Side-chain substitutions in an antibody against an ArsR/SmtB regulator

The target is a metalloregulator ArsR/SmtB family transcription factor: MSPLTFYKSLADETRLLSLLLIATEQELCVCELMQALDESQPKISRHLAQLRKAGLLQDRRQGQWVFYRISQSLPQWMQQVLLDSLHNSQTYIAHSQQRLAQMGDRPTRNGKCC

The starting antibody Fv has a heavy chain (HC) and a light chain (LC), each numbered sequentially: VH: QITLKESGPTLVKPTQTLTLTCTVSGFTLTGYSIHWIRQPPGKALEWLGVIGILGTTRYNAAFMSRLTITKDNSKNQVVLTMNNMDPVDTATYYCARPPFFKWYFDYWGQGTLVTVSS VL: DIQMTQSPSSLSASVGDRVTITCKASQDIERYLAWYQQKPGKAPKLLIYDATKLYTGVPDRFSGSGYGTDFTFTISSLQPEDIATYFCQQYYFTPVTFGQGTKLEIK

This is the structural model for those sequences.
Amino acid sequence: MSPLTFYKSLADETRLLSLLLIATEQELCVCELMQALDESQPKISRHLAQLRKAGLLQDRRQGQWVFYRISQSLPQWMQQVLLDSLHNSQTYIAHSQQRLAQMGDRPTRNGKCC
Amino acid sequence: QITLKESGPTLVKPTQTLTLTCTVSGFTLTGYSIHWIRQPPGKALEWLGVIGILGTTRYNAAFMSRLTITKDNSKNQVVLTMNNMDPVDTATYYCARPPFFKWYFDYWGQGTLVTVSS
Amino acid sequence: DIQMTQSPSSLSASVGDRVTITCKASQDIERYLAWYQQKPGKAPKLLIYDATKLYTGVPDRFSGSGYGTDFTFTISSLQPEDIATYFCQQYYFTPVTFGQGTKLEIK
Repeated sequence: MSPLTFYKSLADETRLLSLLLIATEQELCVCELMQALDESQPKISRHLAQLRKAGLLQDRRQGQWVFYRISQSLPQWMQQVLLDSLHNSQTYIAHSQQRLAQMGDRPTRNGKCC
Repeated sequence: QITLKESGPTLVKPTQTLTLTCTVSGFTLTGYSIHWIRQPPGKALEWLGVIGILGTTRYNAAFMSRLTITKDNSKNQVVLTMNNMDPVDTATYYCARPPFFKWYFDYWGQGTLVTVSS
Repeated sequence: DIQMTQSPSSLSASVGDRVTITCKASQDIERYLAWYQQKPGKAPKLLIYDATKLYTGVPDRFSGSGYGTDFTFTISSLQPEDIATYFCQQYYFTPVTFGQGTKLEIK
């Protein structure tokens, strides 16, 4: 993955918030990201597919749910960019984290998903 | 120097609650996740769960009804609480730290053996 | 859950021998496999990650290979200090799971 593709992938609020939330939570499903970002499933799924195709995310399917985590193949310097971004973006992601917390703790998420 | 150290009781009676503390040094809990992993005598390691850099948790489904992981970033401490202990829960309990974004473990505590018996 | 099956369960070899241990995953885990060394009463020590990559400070007599479901760990020339139990771990899918180990002894 080129540096240009990497930075272009980050240059969208839905994709950036999704990446930072997944990095914080280690793994998230589409339903959790819909709640956290207050966005529709088609929009979330489209942006996650773009991130997967670009090589920033990897996915797995369990039952009817797709789960995403940061790609294990991501180069070290790109990992460092995400880590630095996360450490300096706490206020930026705070509202999305609050929305995610309203689902309750895993494993149940108040019966809502995954 | 990066270190992790487990502390807590070595003997617990069936039905009691186990509380173990992992104390870390040489890194911050705001920068790294901490996992709990146990090893029953003579058996494979079992992953119990993780607490992330912002305090979110994920548990192995086999244990999640009995398991709570919390942390205090200012004290460099991660706490495992496991309810309703049974003799089959006898194991050495480890805390471990992966590299950022990774799920393999390059730093481990020394482990603490917890025996569950009457 | 993904099961990790190791073989052999134990093995004896002489100093200088080439030692090979295998690990099989119950499903495709791509390259997301690590190898550990564990000496009695001690915590595991990471040797290999991503199936083939040597962790920092690990001697180059240790190596790993494989992709998908079948993985091999090799000690090219066994040393006395290599007496330990060796085990694999998958990290493709949670919960992460471990092989039961191979106990290595010197003849």

Every structure and every effect on binding here is computed rather than measured, reflecting how a predictive model judges the interface.

Would you expect LC F93A to destabilise the complex? No, it is likely stabilised. LC Phe93, in CDR-L3, lies against target Arg60 and Gln62, while alanine reaches only Arg60. The ring seems dispensable beside these polar residues, though the contacts do not explain why removing it helps. This variant becomes the incumbent, the best design so far and the base for further substitutions.

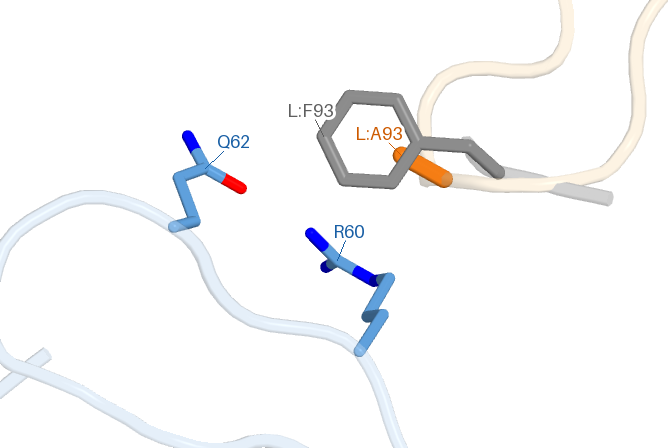
LC F93A, with the old side chain in grey, the new one in orange, and target Arg60 and Gln62 in blue. The close-ups each come from a single predicted structure, whose polar contacts are dashed; the text follows the consensus of the predictions, so the two can differ.

Is binding preserved in the HC W103R variant? No, it is predicted to be reduced. HC Trp103, in CDR-H3, rests against target Gln26 and Arg69. Arginine finds no lasting partner, and HC Phe101 loses its backbone hydrogen bond to target Gln72. A positive charge so near target Arg69 may unsettle the loop. Tryptophan stays.

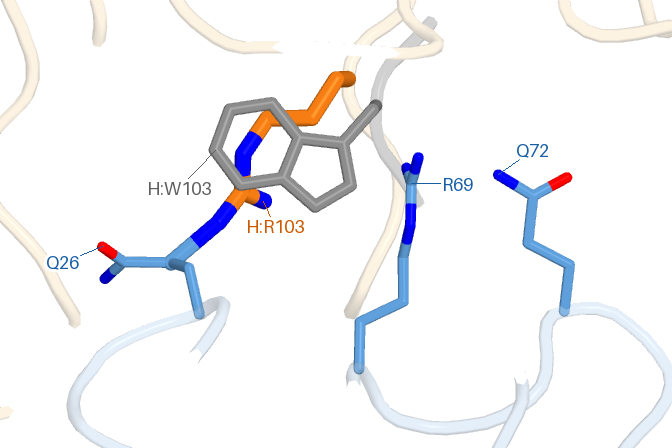
HC W103R with target Gln26, Arg69 and Gln72.

What does LC Y92M do to complex formation? It is predicted to disfavour it, so the incumbent stands. Both tyrosine and methionine touch target Arg60 from CDR-L3, so no lost partner accounts for the result. Possibly a flat aromatic ring supports the arginine better than a flexible chain does.

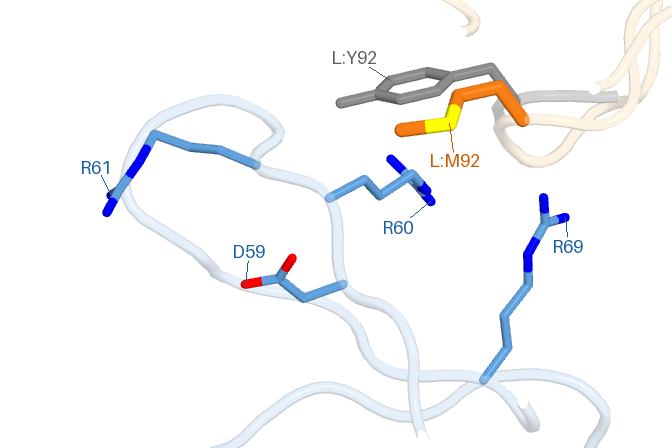
LC Y92M with target Asp59, Arg60, Arg61 and Arg69.

Should LC T94S destabilise the complex? No, stability likely stays about the same. Threonine at this CDR-L3 position only grazes target Glu27 and Arg60, as does serine. The methyl group that distinguishes them appears to do little, and the substitution is not carried forward.

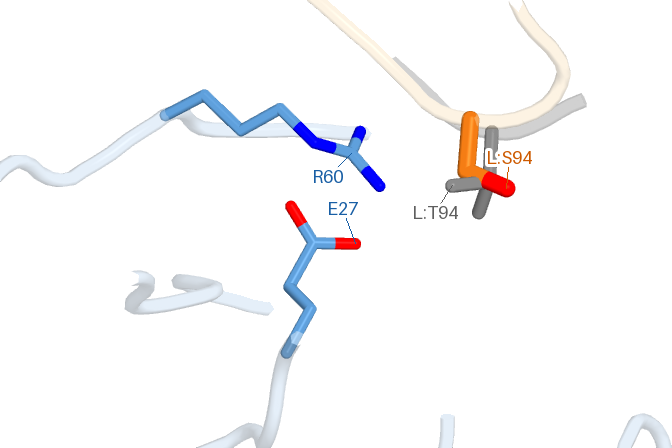
LC T94S beside target Glu27 and Arg60.

Does the HC I53R variant preserve binding? No, predicted binding is greatly reduced. HC Ile53, in CDR-H2, nestles against Leu83 and Leu86 on a target helix. The variant cannot be placed reliably on the target, so its contacts are unknown, but pressing a charge against leucines is probably costly: arginine would give up water with nothing polar in return. Isoleucine stays.

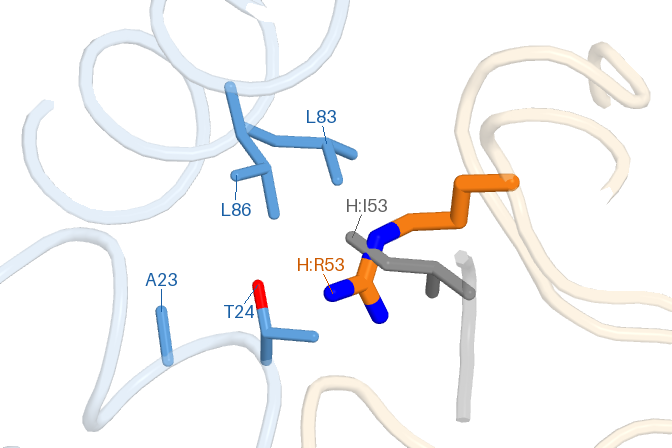
HC I53R with target Ala23, Thr24, Leu83 and Leu86.

How does HC T56S/LC R31D affect complex formation? It is predicted to leave it essentially unaffected. In CDR-H2, serine keeps the hydrogen bond that HC Thr56 makes to the backbone of target Thr24, but loses the packing there. In CDR-L1, aspartate gives up the hydrogen bond from LC Arg31 to target Ser73 and finds no regular partner. The lost contacts look expendable, unless the substitutions offset each other. Neither is adopted.

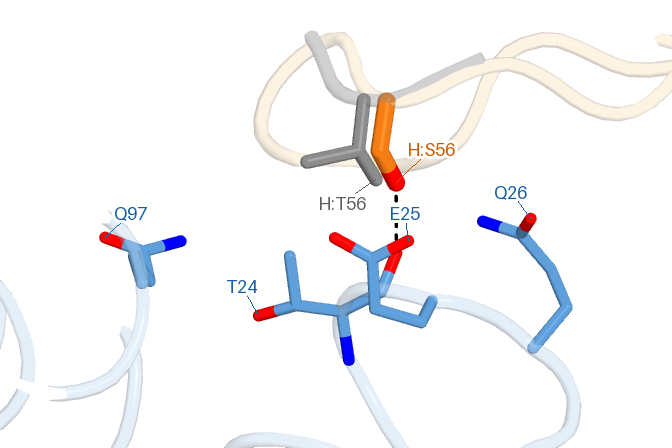
HC T56S with target Thr24, Glu25, Gln26 and Gln97.

Would you expect HC R58E/LC Y92E to destabilise the complex? Yes, it is likely destabilised severely. In the incumbent, HC Arg58 of CDR-H2 forms a salt bridge with target Glu27, despite lying near the positive target Arg106, and LC Tyr92 leans on target Arg60. No trustworthy arrangement emerges for the variant. Repulsion from target Glu27, loss of the tyrosine ring, or both could be responsible, and the pair is dropped.

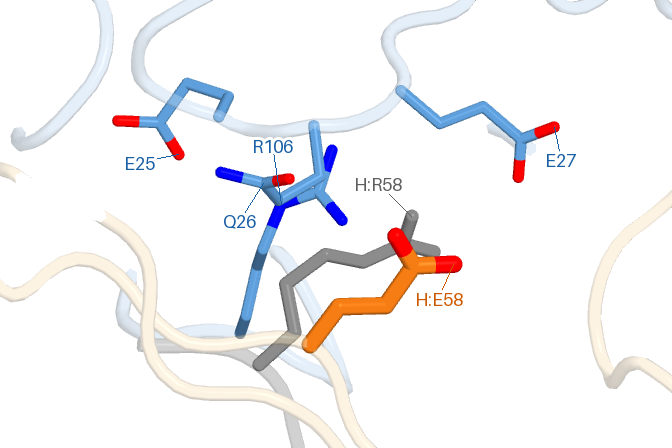
HC R58E with target Glu25, Gln26, Glu27 and Arg106.

Is binding preserved with HC I53F/F101H? No, it is expected to fall sharply. HC Ile53 normally meets target Leu83 and Leu86, while HC Phe101, in CDR-H3, sits among target Ala23, Ile70 and Gln79. The variant's placement is too uncertain to read contacts from. Phenylalanine may crowd the first site, and histidine may be too polar for the second, but their effects cannot be separated. The incumbent remains.

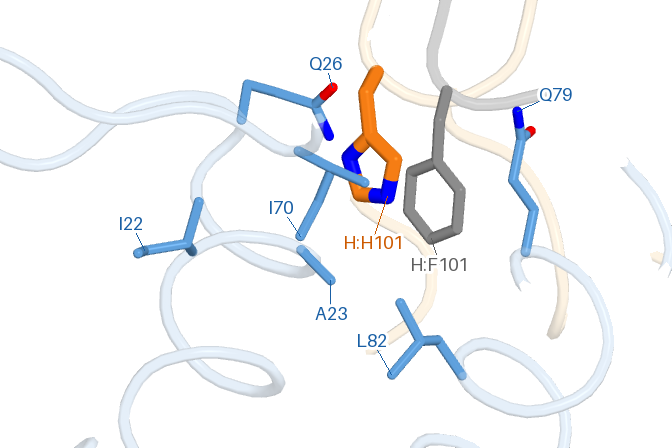
HC F101H with target residues including Ala23, Ile70, Gln79 and Leu82.

What is the outcome of HC T56N for complex formation? The prediction is little change. Asparagine still lies against target Thr24, but replaces threonine's hydrogen bond to that residue's backbone with one to target Glu25. This looks like an even trade at a position tolerant of small polar side chains. Threonine is retained.

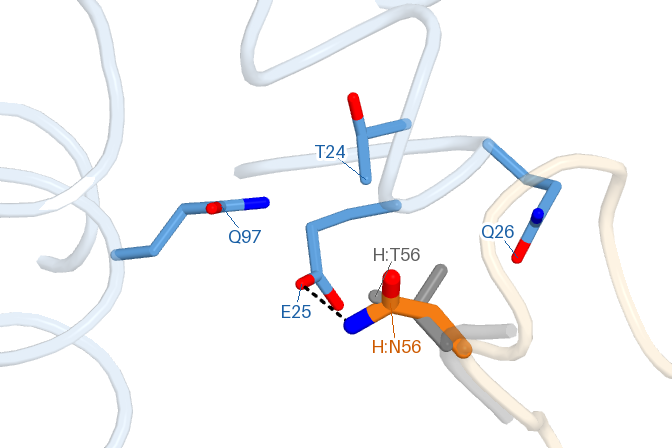
HC T56N near target Thr24, Glu25, Gln26 and Gln97.

Would HC W103Q destabilise the complex? No, stability is likely much the same, and the incumbent is kept. Tryptophan's packing against target Gln26 and Arg69 gives way to glancing contact with Arg69 and Gln72. Since neutral glutamine is tolerated with so little contact, the earlier trouble with arginine probably comes from its charge or shape more than from the missing ring.

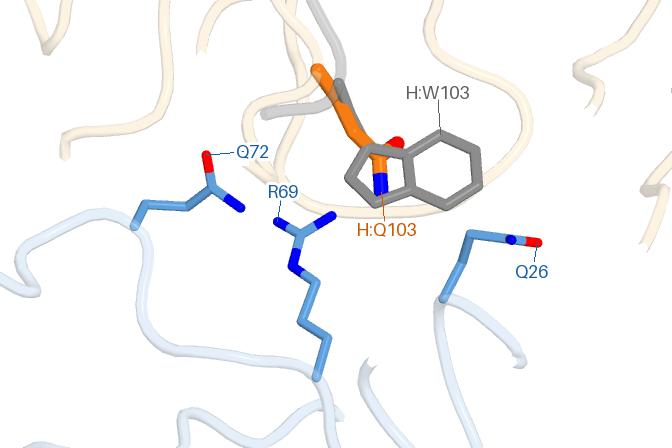
HC W103Q beside target Gln26, Arg69 and Gln72.

Does binding hold up in the HC F101D variant? No, it is predicted to be far weaker. HC Phe101 fits against target Ala23, Ile70 and Gln79, with a backbone hydrogen bond to target Gln72. With aspartate, the antibody has no convincing position on the target. A short, charged side chain is presumably a poor match for this largely nonpolar pocket, and the variant is set aside.

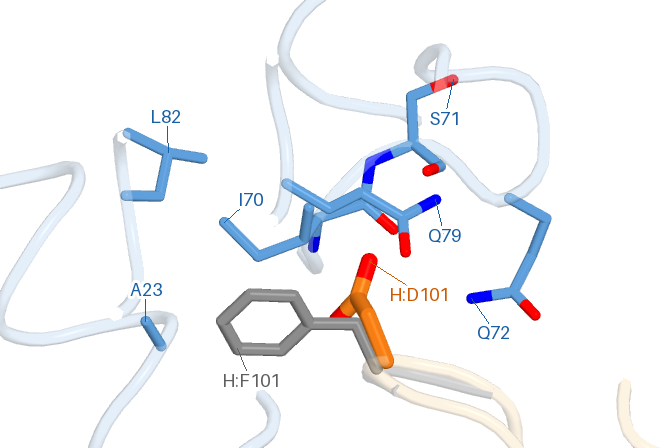
HC F101D, overlaid on the incumbent's pose, with target residues including Ala23, Ile70, Gln72 and Gln79.

What would you predict for complex formation with HC G52L? It is computed to be favoured. HC Gly52, in CDR-H2, only brushes target Gln26, whereas leucine settles against target Glu25, and the antibody shifts on the target. HC Leu54 gains contact with target Ile93 and Gln97, and HC Arg58 gains a salt bridge to target Glu25. In exchange, hydrogen bonds from HC Thr30 to target His87 and from HC Thr56 to target Thr24 disappear, as does the contact of HC Met64 with target Arg106. Leucine plausibly fills a gap, though the benefit may lie in the wider rearrangement. This is the new incumbent.

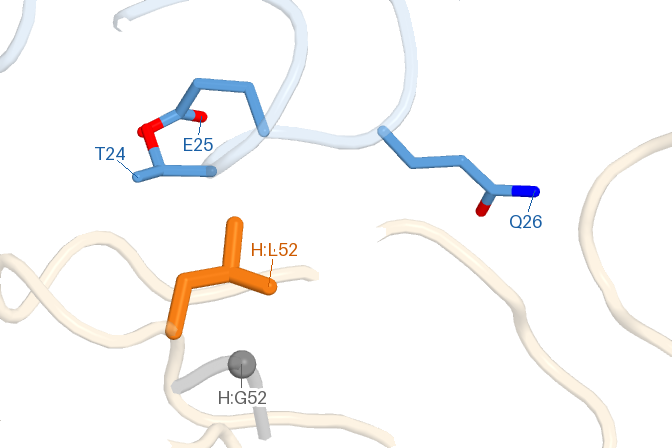
HC G52L with target Thr24, Glu25 and Gln26.

Would you expect HC L52I/I53L to destabilise the complex? Yes, it likely does. HC position 52 switches from target Glu25 to Thr24, while position 53 stays on target Leu86. HC Arg58 gains a hydrogen bond to the target Glu25 backbone, and HC Lys102 comes against target Gln72, but LC Asp50 loses its hydrogen bond to that glutamine. Leucine and isoleucine are isomers, so branching seems to matter at one or both positions. The swap is not kept.

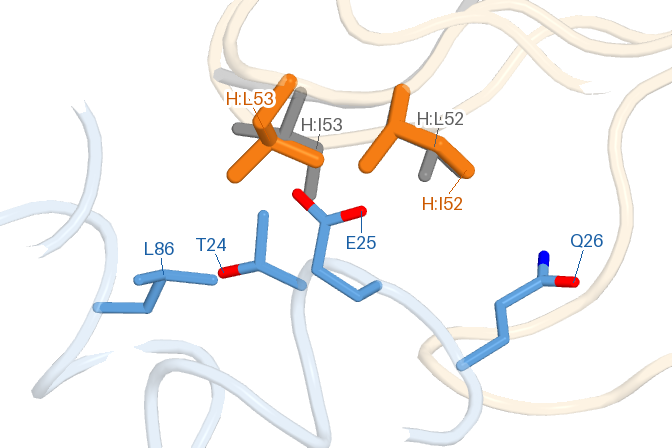
HC L52I/I53L with target Thr24, Glu25, Gln26 and Leu86.

Is binding preserved in the HC F101L/LC Y91S variant? It is predicted to be preserved and improved. HC Leu101 meets target Ala23, Ile70 and Gln79 just as phenylalanine does, suggesting that the pocket needs nonpolar bulk but no ring. In CDR-L3, LC Tyr91 only skims target Gln26, Arg69 and Gln72, whereas serine makes a backbone hydrogen bond to Gln26. Either substitution could supply the gain, and both enter the incumbent.

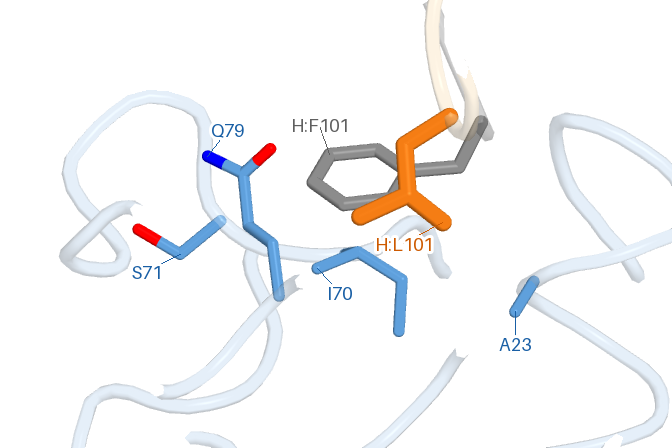
HC F101L with target Ala23, Ile70, Ser71 and Gln79.

How does HC P98V affect complex formation? It is predicted to favour it. Neither residue at this CDR-H3 position keeps contact with the target, so the effect appears indirect. HC Lys102 gains hydrogen bonds to target Gln76 and Gln79, and HC Leu52 reaches target Gln26. Meanwhile HC Leu54 leaves target Ile93 and Gln97, and HC Thr56 loses a hydrogen bond to the latter. Removing proline's backbone constraint may let the loop seat better. Valine joins the incumbent.

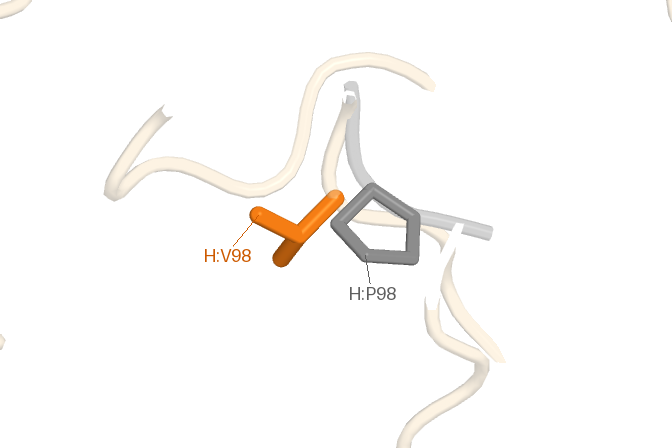
HC P98V, with no target residue near enough to draw.

Should HC F100Q destabilise the complex? No, stability likely stays about level. HC Phe100, in CDR-H3, covers target Ala23, Leu82, Leu83 and Leu86. Glutamine keeps Leu83 and hydrogen bonds to target His87. Elsewhere, HC Leu54 regains target Gln97, and HC Thr57 and Arg58 hydrogen bond to target Asp105 and the Glu27 backbone, respectively. Against that, HC Thr30 loses a backbone hydrogen bond to target His87, and HC Leu52 and Thr56 lose packing on target Gln26 and Glu25. Gains and losses seem to cancel, and phenylalanine stays.

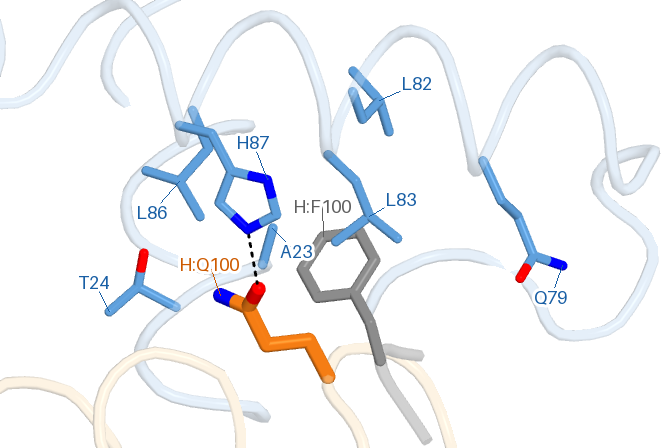
HC F100Q with target residues including Ala23, Leu82, Leu83, Leu86 and His87.

The best design overall carries HC G52L/P98V/F101L and LC Y91S/F93A. Its interface is modelled with confidence, and it is predicted to be far better than the start.

Its sequence is: VH: QITLKESGPTLVKPTQTLTLTCTVSGFTLTGYSIHWIRQPPGKALEWLGVILILGTTRYNAAFMSRLTITKDNSKNQVVLTMNNMDPVDTATYYCARVPFLKWYFDYWGQGTLVTVSS VL: DIQMTQSPSSLSASVGDRVTITCKASQDIERYLAWYQQKPGKAPKLLIYDATKLYTGVPDRFSGSGYGTDFTFTISSLQPEDIATYFCQQSYATPVTFGQGTKLEIK

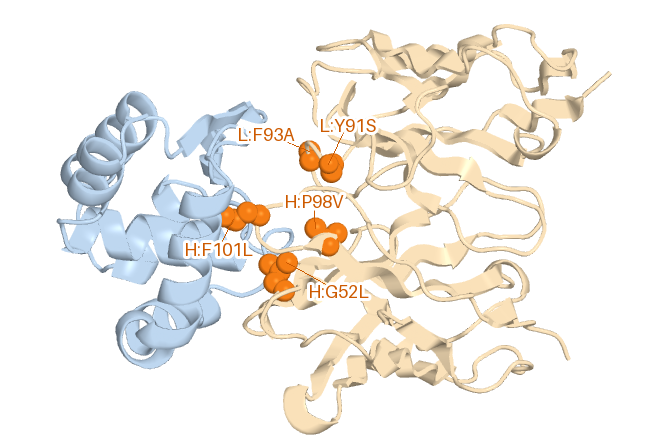
The whole final complex, with the target in pale blue, the binder in pale orange and side chains that differ from the start as orange spheres.

For this target, the predictions favour nonpolar side chains over the surface formed by its Ala23, Ile70, Leu82, Leu83 and Leu86. HC Ile53, Phe100 and Leu101 supply them, although position 100 also accepts glutamine. Nearby, leucine does better than glycine at HC 52, and valine does better than proline at HC 98, away from the target.

Around that core, the favoured design pairs HC Arg58 with target Glu25 and HC Lys102 with target Gln76 and Gln79. LC Tyr32 contacts target Gln58, Arg69 and Gln72, though no variant tests it. Against target Arg60, tyrosine is preferred to methionine at LC 92. Small residues suit its neighbours: alanine at LC 93, and serine at LC 91 when paired with HC Leu101. HC 56 and LC 94 tolerate small polar alternatives, and HC 103 accepts tryptophan or glutamine.

Above all, the predictions argue against charge in the nonpolar core, as with arginine at HC 53 or aspartate at HC 101. They also disfavour arginine at HC 103, glutamates at HC 58 and LC 92 together, and the reshaped side chains of HC I53F/F101H and L52I/I53L.